# Shaping a minibinder for a Clostridium copper-binding protein

The starting design is a 94-residue minibinder that lays two helices against its target, a four-helix bundle copper-binding protein from Clostridium.

Target sequence: MRVATMTTNNYQRCIDECNRCAKVCYECFEACVNEPDLNTKGNLVKTLMECAKMCEMLAELMSINDQFAKEHCRFCASICDKCAQECGIFKDDHYQKCAQECSACAKECRKISDM

Starting design: DDDDDDDDDDDDDDDRDDRDEIIRKILEEVIEKFEKRFFKMIEYVKKASDDDDDKPIYEIQKRIIKKHVDELKEFIDDLKKKLRDKDKDDDDDD

This is the structural model for those sequences.
């Protein structure tokens, strides 16, 4: 059996969404921690960091066809759904963008976890 | 995925140390949660690799997981330093 370095990755759409979602969550985290109402957004800050780091790691693991992708995607989708809901209640453009990206990422992750 | 609702957050006005501590607590909870999950994943990958069918792939998976754990720790350490420096700047403004 050859090393599978030349194999196309069936997770590519989910990888792309995870990378985009991670970037948006990091940007949203930075904005959130510098806002004067941080005390009311502690849960959102936690969710943003959890989502960003999970998406970043998951994208790299899926890039090598990790055999635990279904379990990781289930967990990632749950975090992304929570992040989308929490961001979605705020009107600022960066929260709305984050909510949209997290919702899209959760949907792609669920496609993997439901396989 | 239970929320940590009803934490005892007393909102003292003008208390920058409380803000920095809130962020520090959040970051510590995040790293603790991910370390637990990553440690389990590393153990499962180690047990699966006993078959030796594709040992290079197991080492690659282990390195990726360890790299992200280490990056998380480094990121948290950088943020703790930034929070400590920010806290010092707030205390030593004058």
């Amino acid at each position: 059996m050859r090393v599978a370095t030349m194999t196309t990755n069936n997770y590519q759409r989910c990888i792309d969404e995870c990378n985009r979602c991670a970037k948006v969550c990091y940007e949203c985290f930075e904005a959130c921690v510098n806002e004067p109402d941080l005390n009311t957004k502690g849960n959102l800050v936690k969710t943003l960091m959890e989502c960003a780091k999970m998406c970043e790691m998951l994208a790299e693991l899926m890039s090598i066809n990790d055999q635990f992708a279904k379990e990781h995607c289930r967990f990632c989708a749950s975090i992304c759904d929570k992040c989308a809901q929490e961001c979605g209640i705020f009107k600022d453009d960066h929260y709305q963008k984050c909510a949209q990206e997290c919702s899209a990422c959760a949907k792609e992750c669920r496609k993997i976890s439901d396989m | 995925d239970d929320d940590d609702d009803d934490d005892d957050d007393d909102d003292d006005d003008d208390d920058r140390d409380d803000r920095d501590e809130i962020i520090r607590k959040i970051l510590e909870e995040v790293i603790e949660k991910f370390e637990k999950r990553f440690f389990k994943m590393i153990e499962y990958v180690k047990k699966a690799s006993d078959d030796d069918d594709d040992k290079p792939i197991y080492e690659i998976q282990k390195r990726i997981i360890k790299k992200h754990v280490d990056e998380l720790k480094e990121f948290i350490d950088d943020l703790k330093k930034k929070l400590r420096d920010k806290d010092k700047d707030d205390d030593d403004d004058d």

Along the binder's first helix, I26, V30, F34 and F38 follow the target from G42 to M57, while Y44 and V45 meet target F68 in a loop. The second helix runs back alongside, placing I64 against target L61 and L72 against target K53.

All structures here are computed, so read every binding effect as a prediction, not a measurement. Each candidate mutates the working design, the best binder so far, and is compared with it.

## The central helices and the target loop

What happens when I26L, V30A, F34W and F38M alter the first helix together?

Prediction: A loss in binding. The original side chains cover the target from G42 to M57. The candidate has no reliable modeled placement, so its contacts cannot explain the loss.

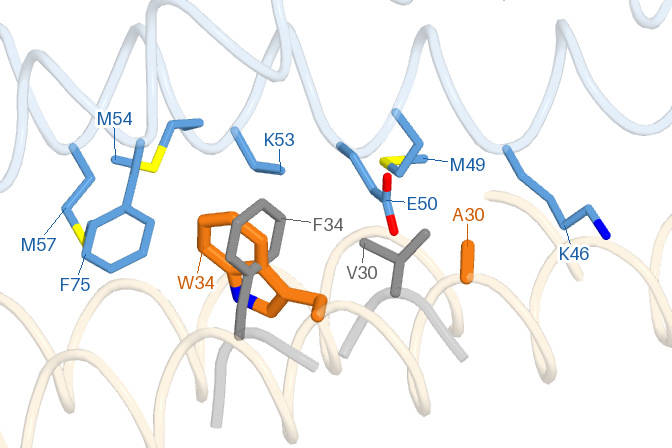
F34W and V30A near target M49, E50 and K53, with old side chains gray, new ones orange and target residues blue. These views use one predicted model apiece and draw its polar contacts as dashes; the text counts only contacts that most of the models share.

How does F38L fare alongside L72A in the second helix?

Prediction: The effect is negative. The smaller side chains still meet target M57 and K53, respectively, but binder L27 leaves target M49, and binder V30 and F34 leave target E50. Bulk here may help seat the neighbors.

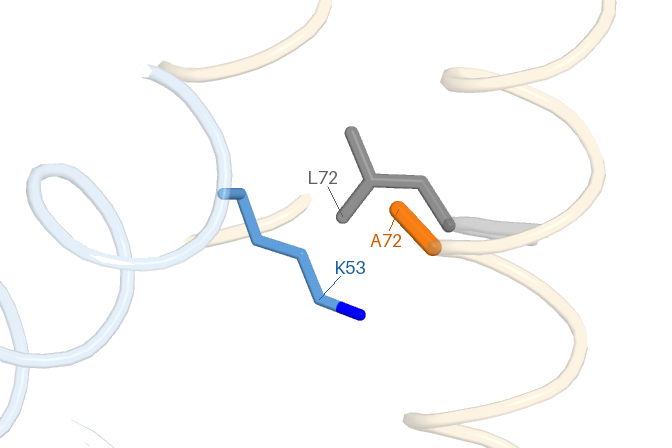
L72A beside target K53.

What follows from M41N and V45S in the first helix, S49A in the loop and I76V in the second helix?

Prediction: A gain, and all four mutations enter the working design. Binder M41 rested on target M57 and H72, whereas N41 only grazes F68 and H72. Binder S45 keeps target F68 and adds a hydrogen bond to Q67. Binder F34 now reaches target M57, and F38 reaches target M54 and H72, suggesting that the rings settle more closely. Positions 49 and 76 make no lasting contact, and no single mutation can take the credit.

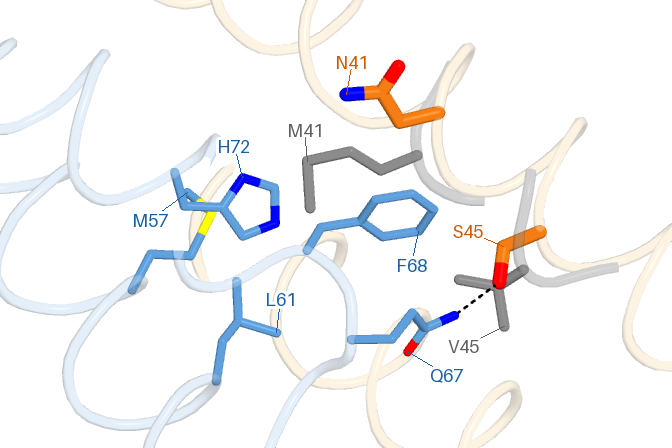
M41N and V45S near target M57, Q67, F68 and H72.

## The aromatic contacts and their polar borders

Where do F34L, R37V, K67Y and H68N take the design?

Prediction: A large loss. Of the target patch under F34, leucine retains only K53. Binder V37 keeps target F75 but gives up a backbone hydrogen bond, and Y67 forfeits the salt bridge to target E60. Binder N68 still hydrogen-bonds to that glutamate but covers less of the target. Reduced packing and lost charge pairing may both contribute.

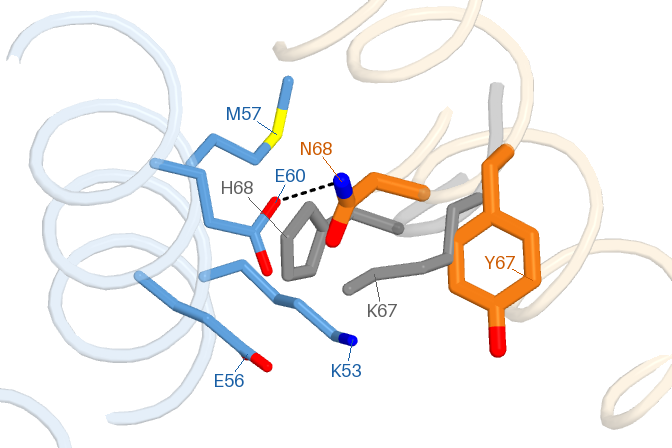
H68N and K67Y near target K53, E56, M57 and E60.

What about R19F, early in the first helix, with L72D?

Prediction: The pair is predicted to impair binding sharply. Binder F19 keeps target L38 but cannot reproduce arginine's hydrogen bonds to the backbone of target V33 and E35. Binder D72 gains a salt bridge to target K53 while losing M49, perhaps a poor exchange for nonpolar packing.

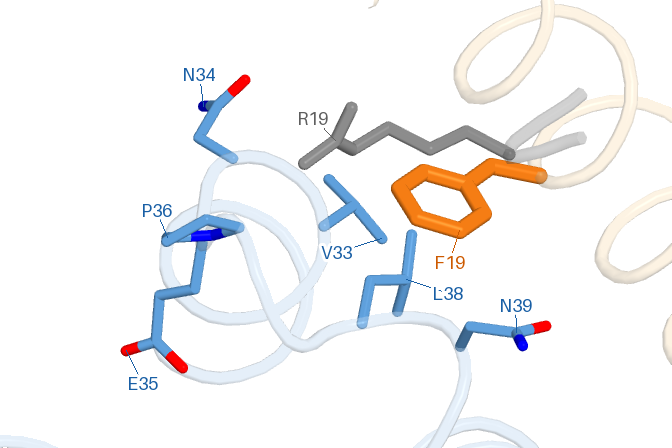
R19F near target V33, E35 and L38.

How does binding respond to R19L and R37M?

Prediction: Essentially no change, so the working design stays. Both arginines' hydrogen bonds to the target backbone disappear, while their replacements still touch target L38 and F75. New contacts with the target loop at Q67 and F68 may compensate.

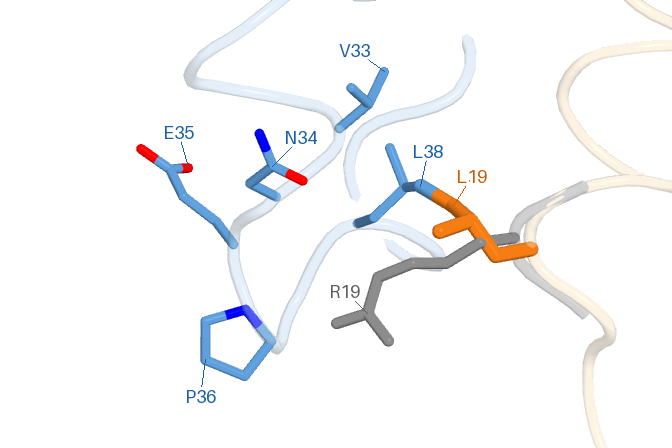
R19L near target V33, E35 and L38.

What does R37L do when paired with Q61F in the second helix?

Prediction: The effect is neutral, and neither is kept. Binder L37 leaves target F75 and only brushes M54. Binder F61 trades a hydrogen bond with target D66 for packing against H72, while binder F38 loses target M54 and M57. The changes may roughly cancel.

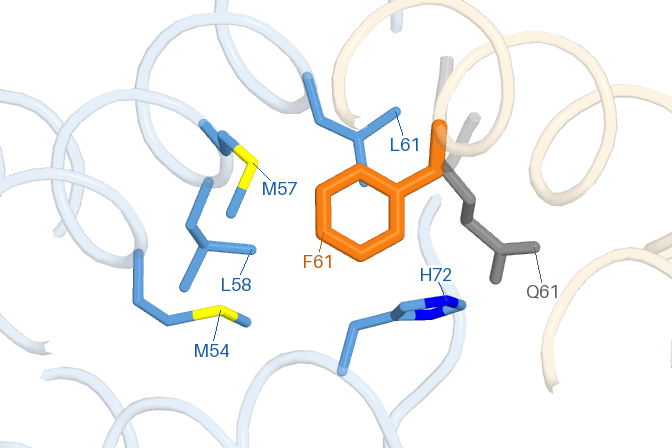
Q61F near target L61 and H72, with the old binder overlaid on the new pose.

How do E29H, R37H, F38I and L72V work out?

Prediction: They are predicted to diminish binding greatly. Binder E29 supplied a salt bridge to target K46, and F38 lay against target M54, M57, H72 and F75. No dependable bound arrangement emerges, leaving the cause unresolved.

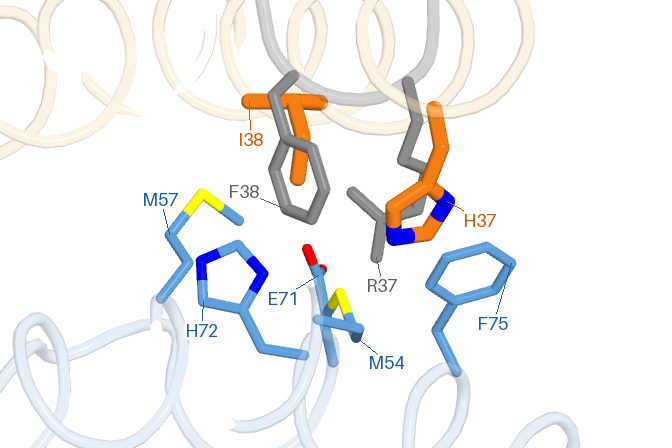
F38I and R37H near target M54, M57, H72 and F75.

What if the mutations are I26L, L27Y, N41H and I64N?

Prediction: The effect is strongly negative. Binder I26 and L27 covered the target around V45 and M49, and binder I64 met target E60, L61 and I64. Polar asparagine may suit that last patch poorly, but the candidate's placement is too uncertain to tell.

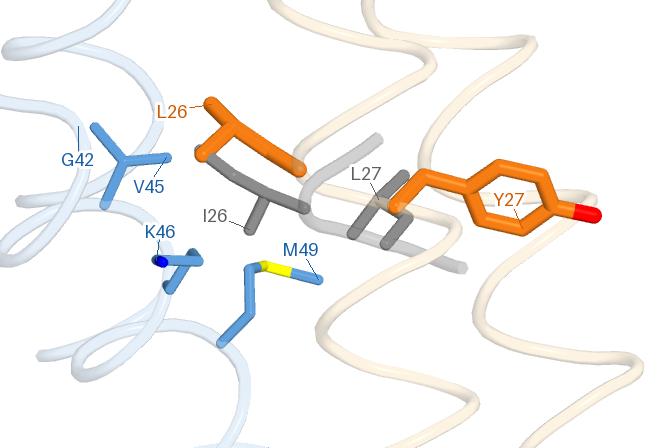
I26L and L27Y near target G42, V45, K46 and M49.

## The second helix and the patch around target M49

What comes of two serines in the second helix, D54S and Q61S?

Prediction: They are predicted to improve binding, and both join the working design. Position 54, previously without steady contact, now lightly touches target Q67. Binder S61 keeps the hydrogen bond to target D66 while shedding glutamine's packing. A shorter polar side chain, or less negative charge near this loop, may help, though the contacts alone do not explain the gain.

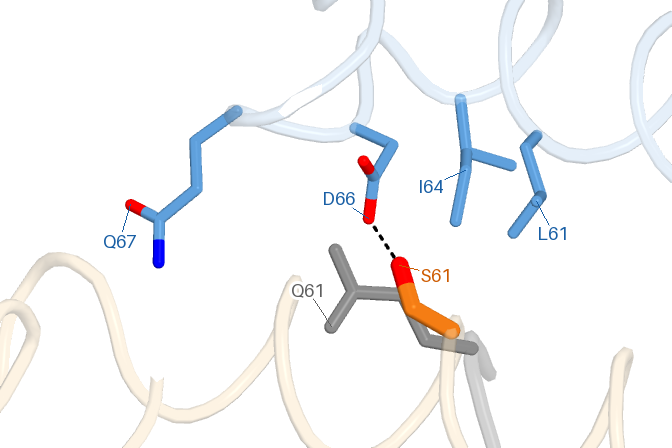
Q61S near target L61, D66 and Q67.

Does V30T with K55Q make a difference?

Prediction: A large loss. Binder T30 retains target E50 but loses M49, and binder H68 loses a hydrogen bond to target K53. Position 55 has no stable target contact either way. This suggests, without isolating it, that a hydroxyl substitutes poorly for valine's methyl group beside methionine.

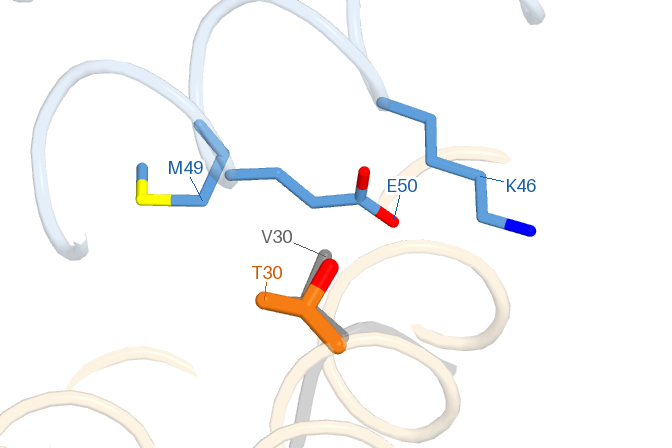
V30T near target K46, M49 and E50.

What happens when I64V and L72A trim the second helix's side chains?

Prediction: Binding is predicted to fall steeply. Binder V64 no longer reaches target I64, while A72 loses target M49 and scarcely meets K53. That lysine also loses its polar links to binder H68 and E71. The longer side chains plausibly hold this helix in place.

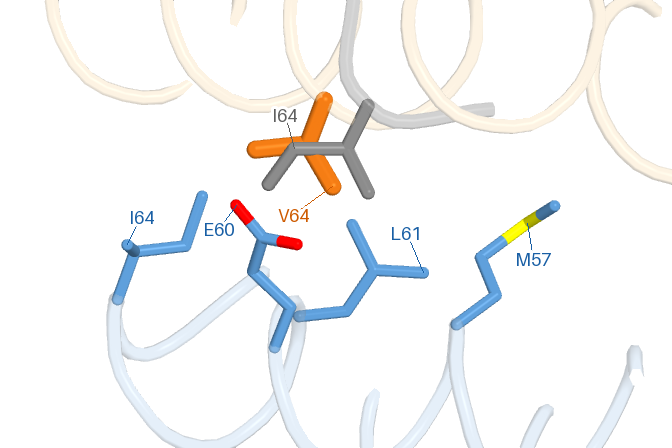
I64V near target E60, L61 and I64.

## Along the first helix

How does the design take I26Y with the loop mutation D52R?

Prediction: Binding is about unchanged, and neither is carried forward. Binder Y26 keeps target G42 and K46 and exchanges V45 for N43, suggesting room for a ring. Position 52 stays without a lasting target contact.

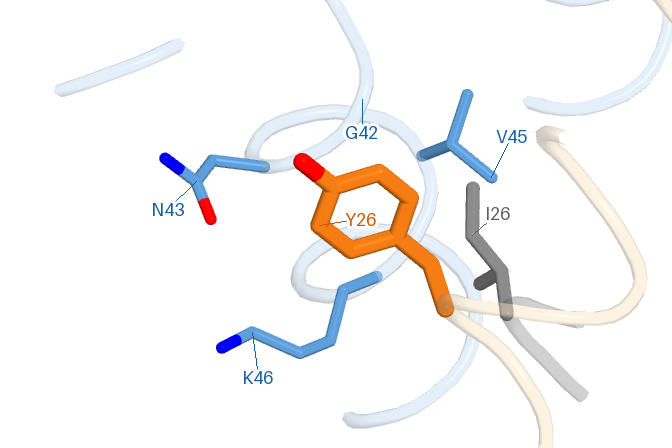
I26Y near target G42, N43, V45 and K46.

What is the effect of V30S, F34Y, I65V and E71D?

Prediction: A loss. Binder S30 moves from target M49 and E50 to K46. Binder Y34 hydrogen-bonds to that lysine's backbone but leaves target K53, M54 and M57. Binder V65 loses target L61, and D71 loses the salt bridge to target K53. The first helix appears to shift, with new contacts failing to repay the old.

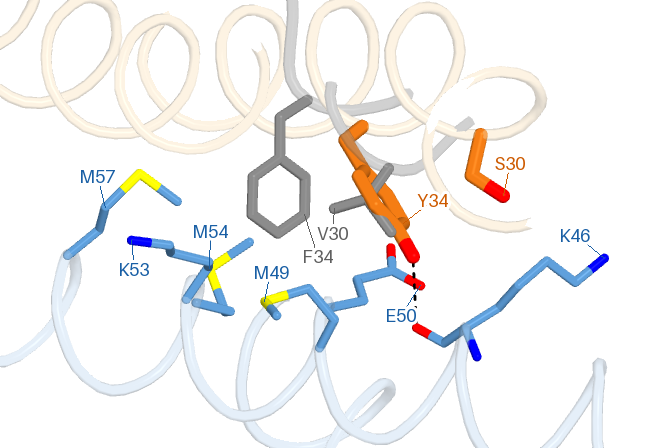
F34Y and V30S near target K46, M49, E50 and K53.

How do I22T, V30I, R37K and S45L fare?

Prediction: The set is predicted to impair binding severely. Binder T22 loses target N39, and binder H68 loses its hydrogen bond to target K53. Yet I30 adds target K46, K37 keeps target F75, and L45 rests against target F68. The contacts do not readily explain so large a loss.

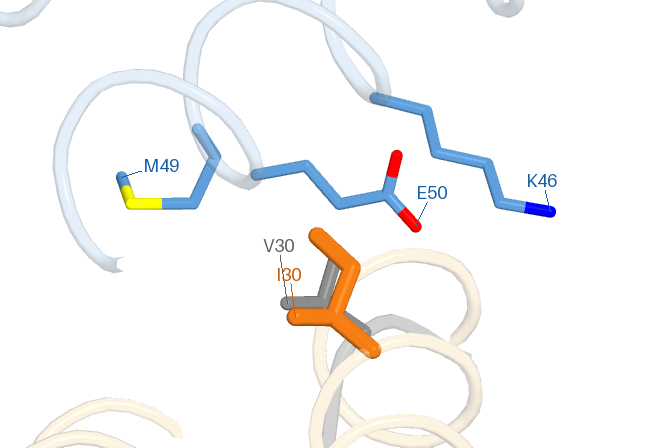
V30I near target K46, M49 and E50.

What results from E29Y, K33Y, F38V and S54N?

Prediction: A strongly negative effect. The tyrosines touch target K46 and I79, but the salt bridges to target K46 and E50 are gone. Binder V38 retains only target M57, and N54 still skims target Q67. Lost charge pairing and the missing ring are both plausible causes.

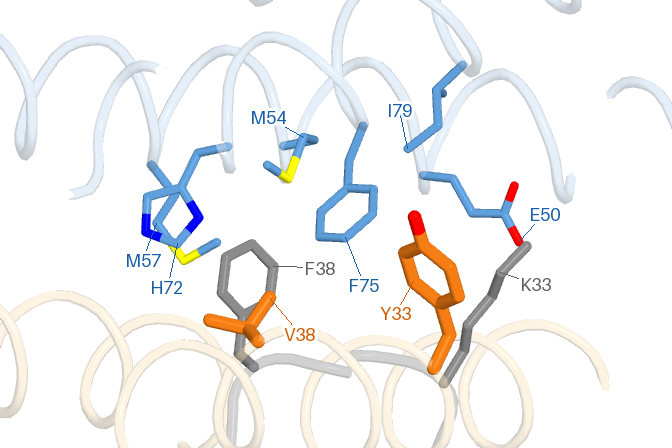
F38V and K33Y near target E50, M57, F75 and I79.

## The whole interface

The best design carries M41N, V45S, S49A, D54S, Q61S and I76V, for a large predicted gain over the start and a confidently modeled interface.

Final design: DDDDDDDDDDDDDDDRDDRDEIIRKILEEVIEKFEKRFFKNIEYSKKAADDDDSKPIYEISKRIIKKHVDELKEFVDDLKKKLRDKDKDDDDDD

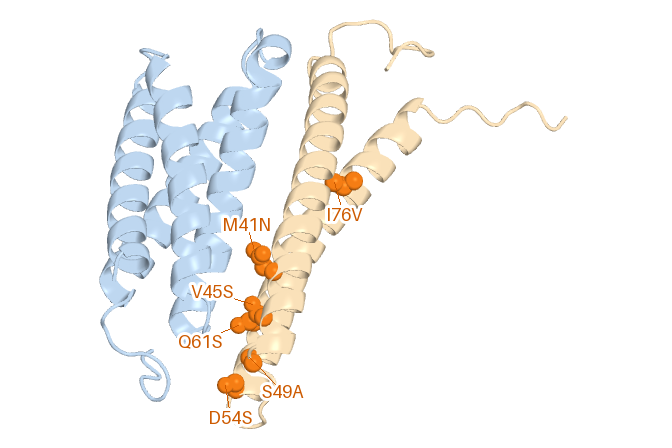
The final complex, with the target pale blue, the binder pale orange and side chains that differ from the start as orange spheres.

The predictions favor a nonpolar center: binder F34 and F38 over target M54 and M57, V30 and L72 against target M49, and I64 and I65 against target L61. At its border, the favored design pairs binder E29, K33 and E71 with target K46, E50 and K53, respectively, and binder H68 hydrogen-bonds to target K53 and E60. Near the target loop, the predictions favor small polar side chains at binder positions 41, 45, 54 and 61. Positions 19, 26 and 37 tolerate some substitutions.

Because the mutations come in groups, these individual preferences remain inferences. Still, every candidate that replaces binder V30, F34, F38, I64 or L72 shows a predicted loss, so the predictions favor keeping those shapes and avoiding smaller or more polar side chains there.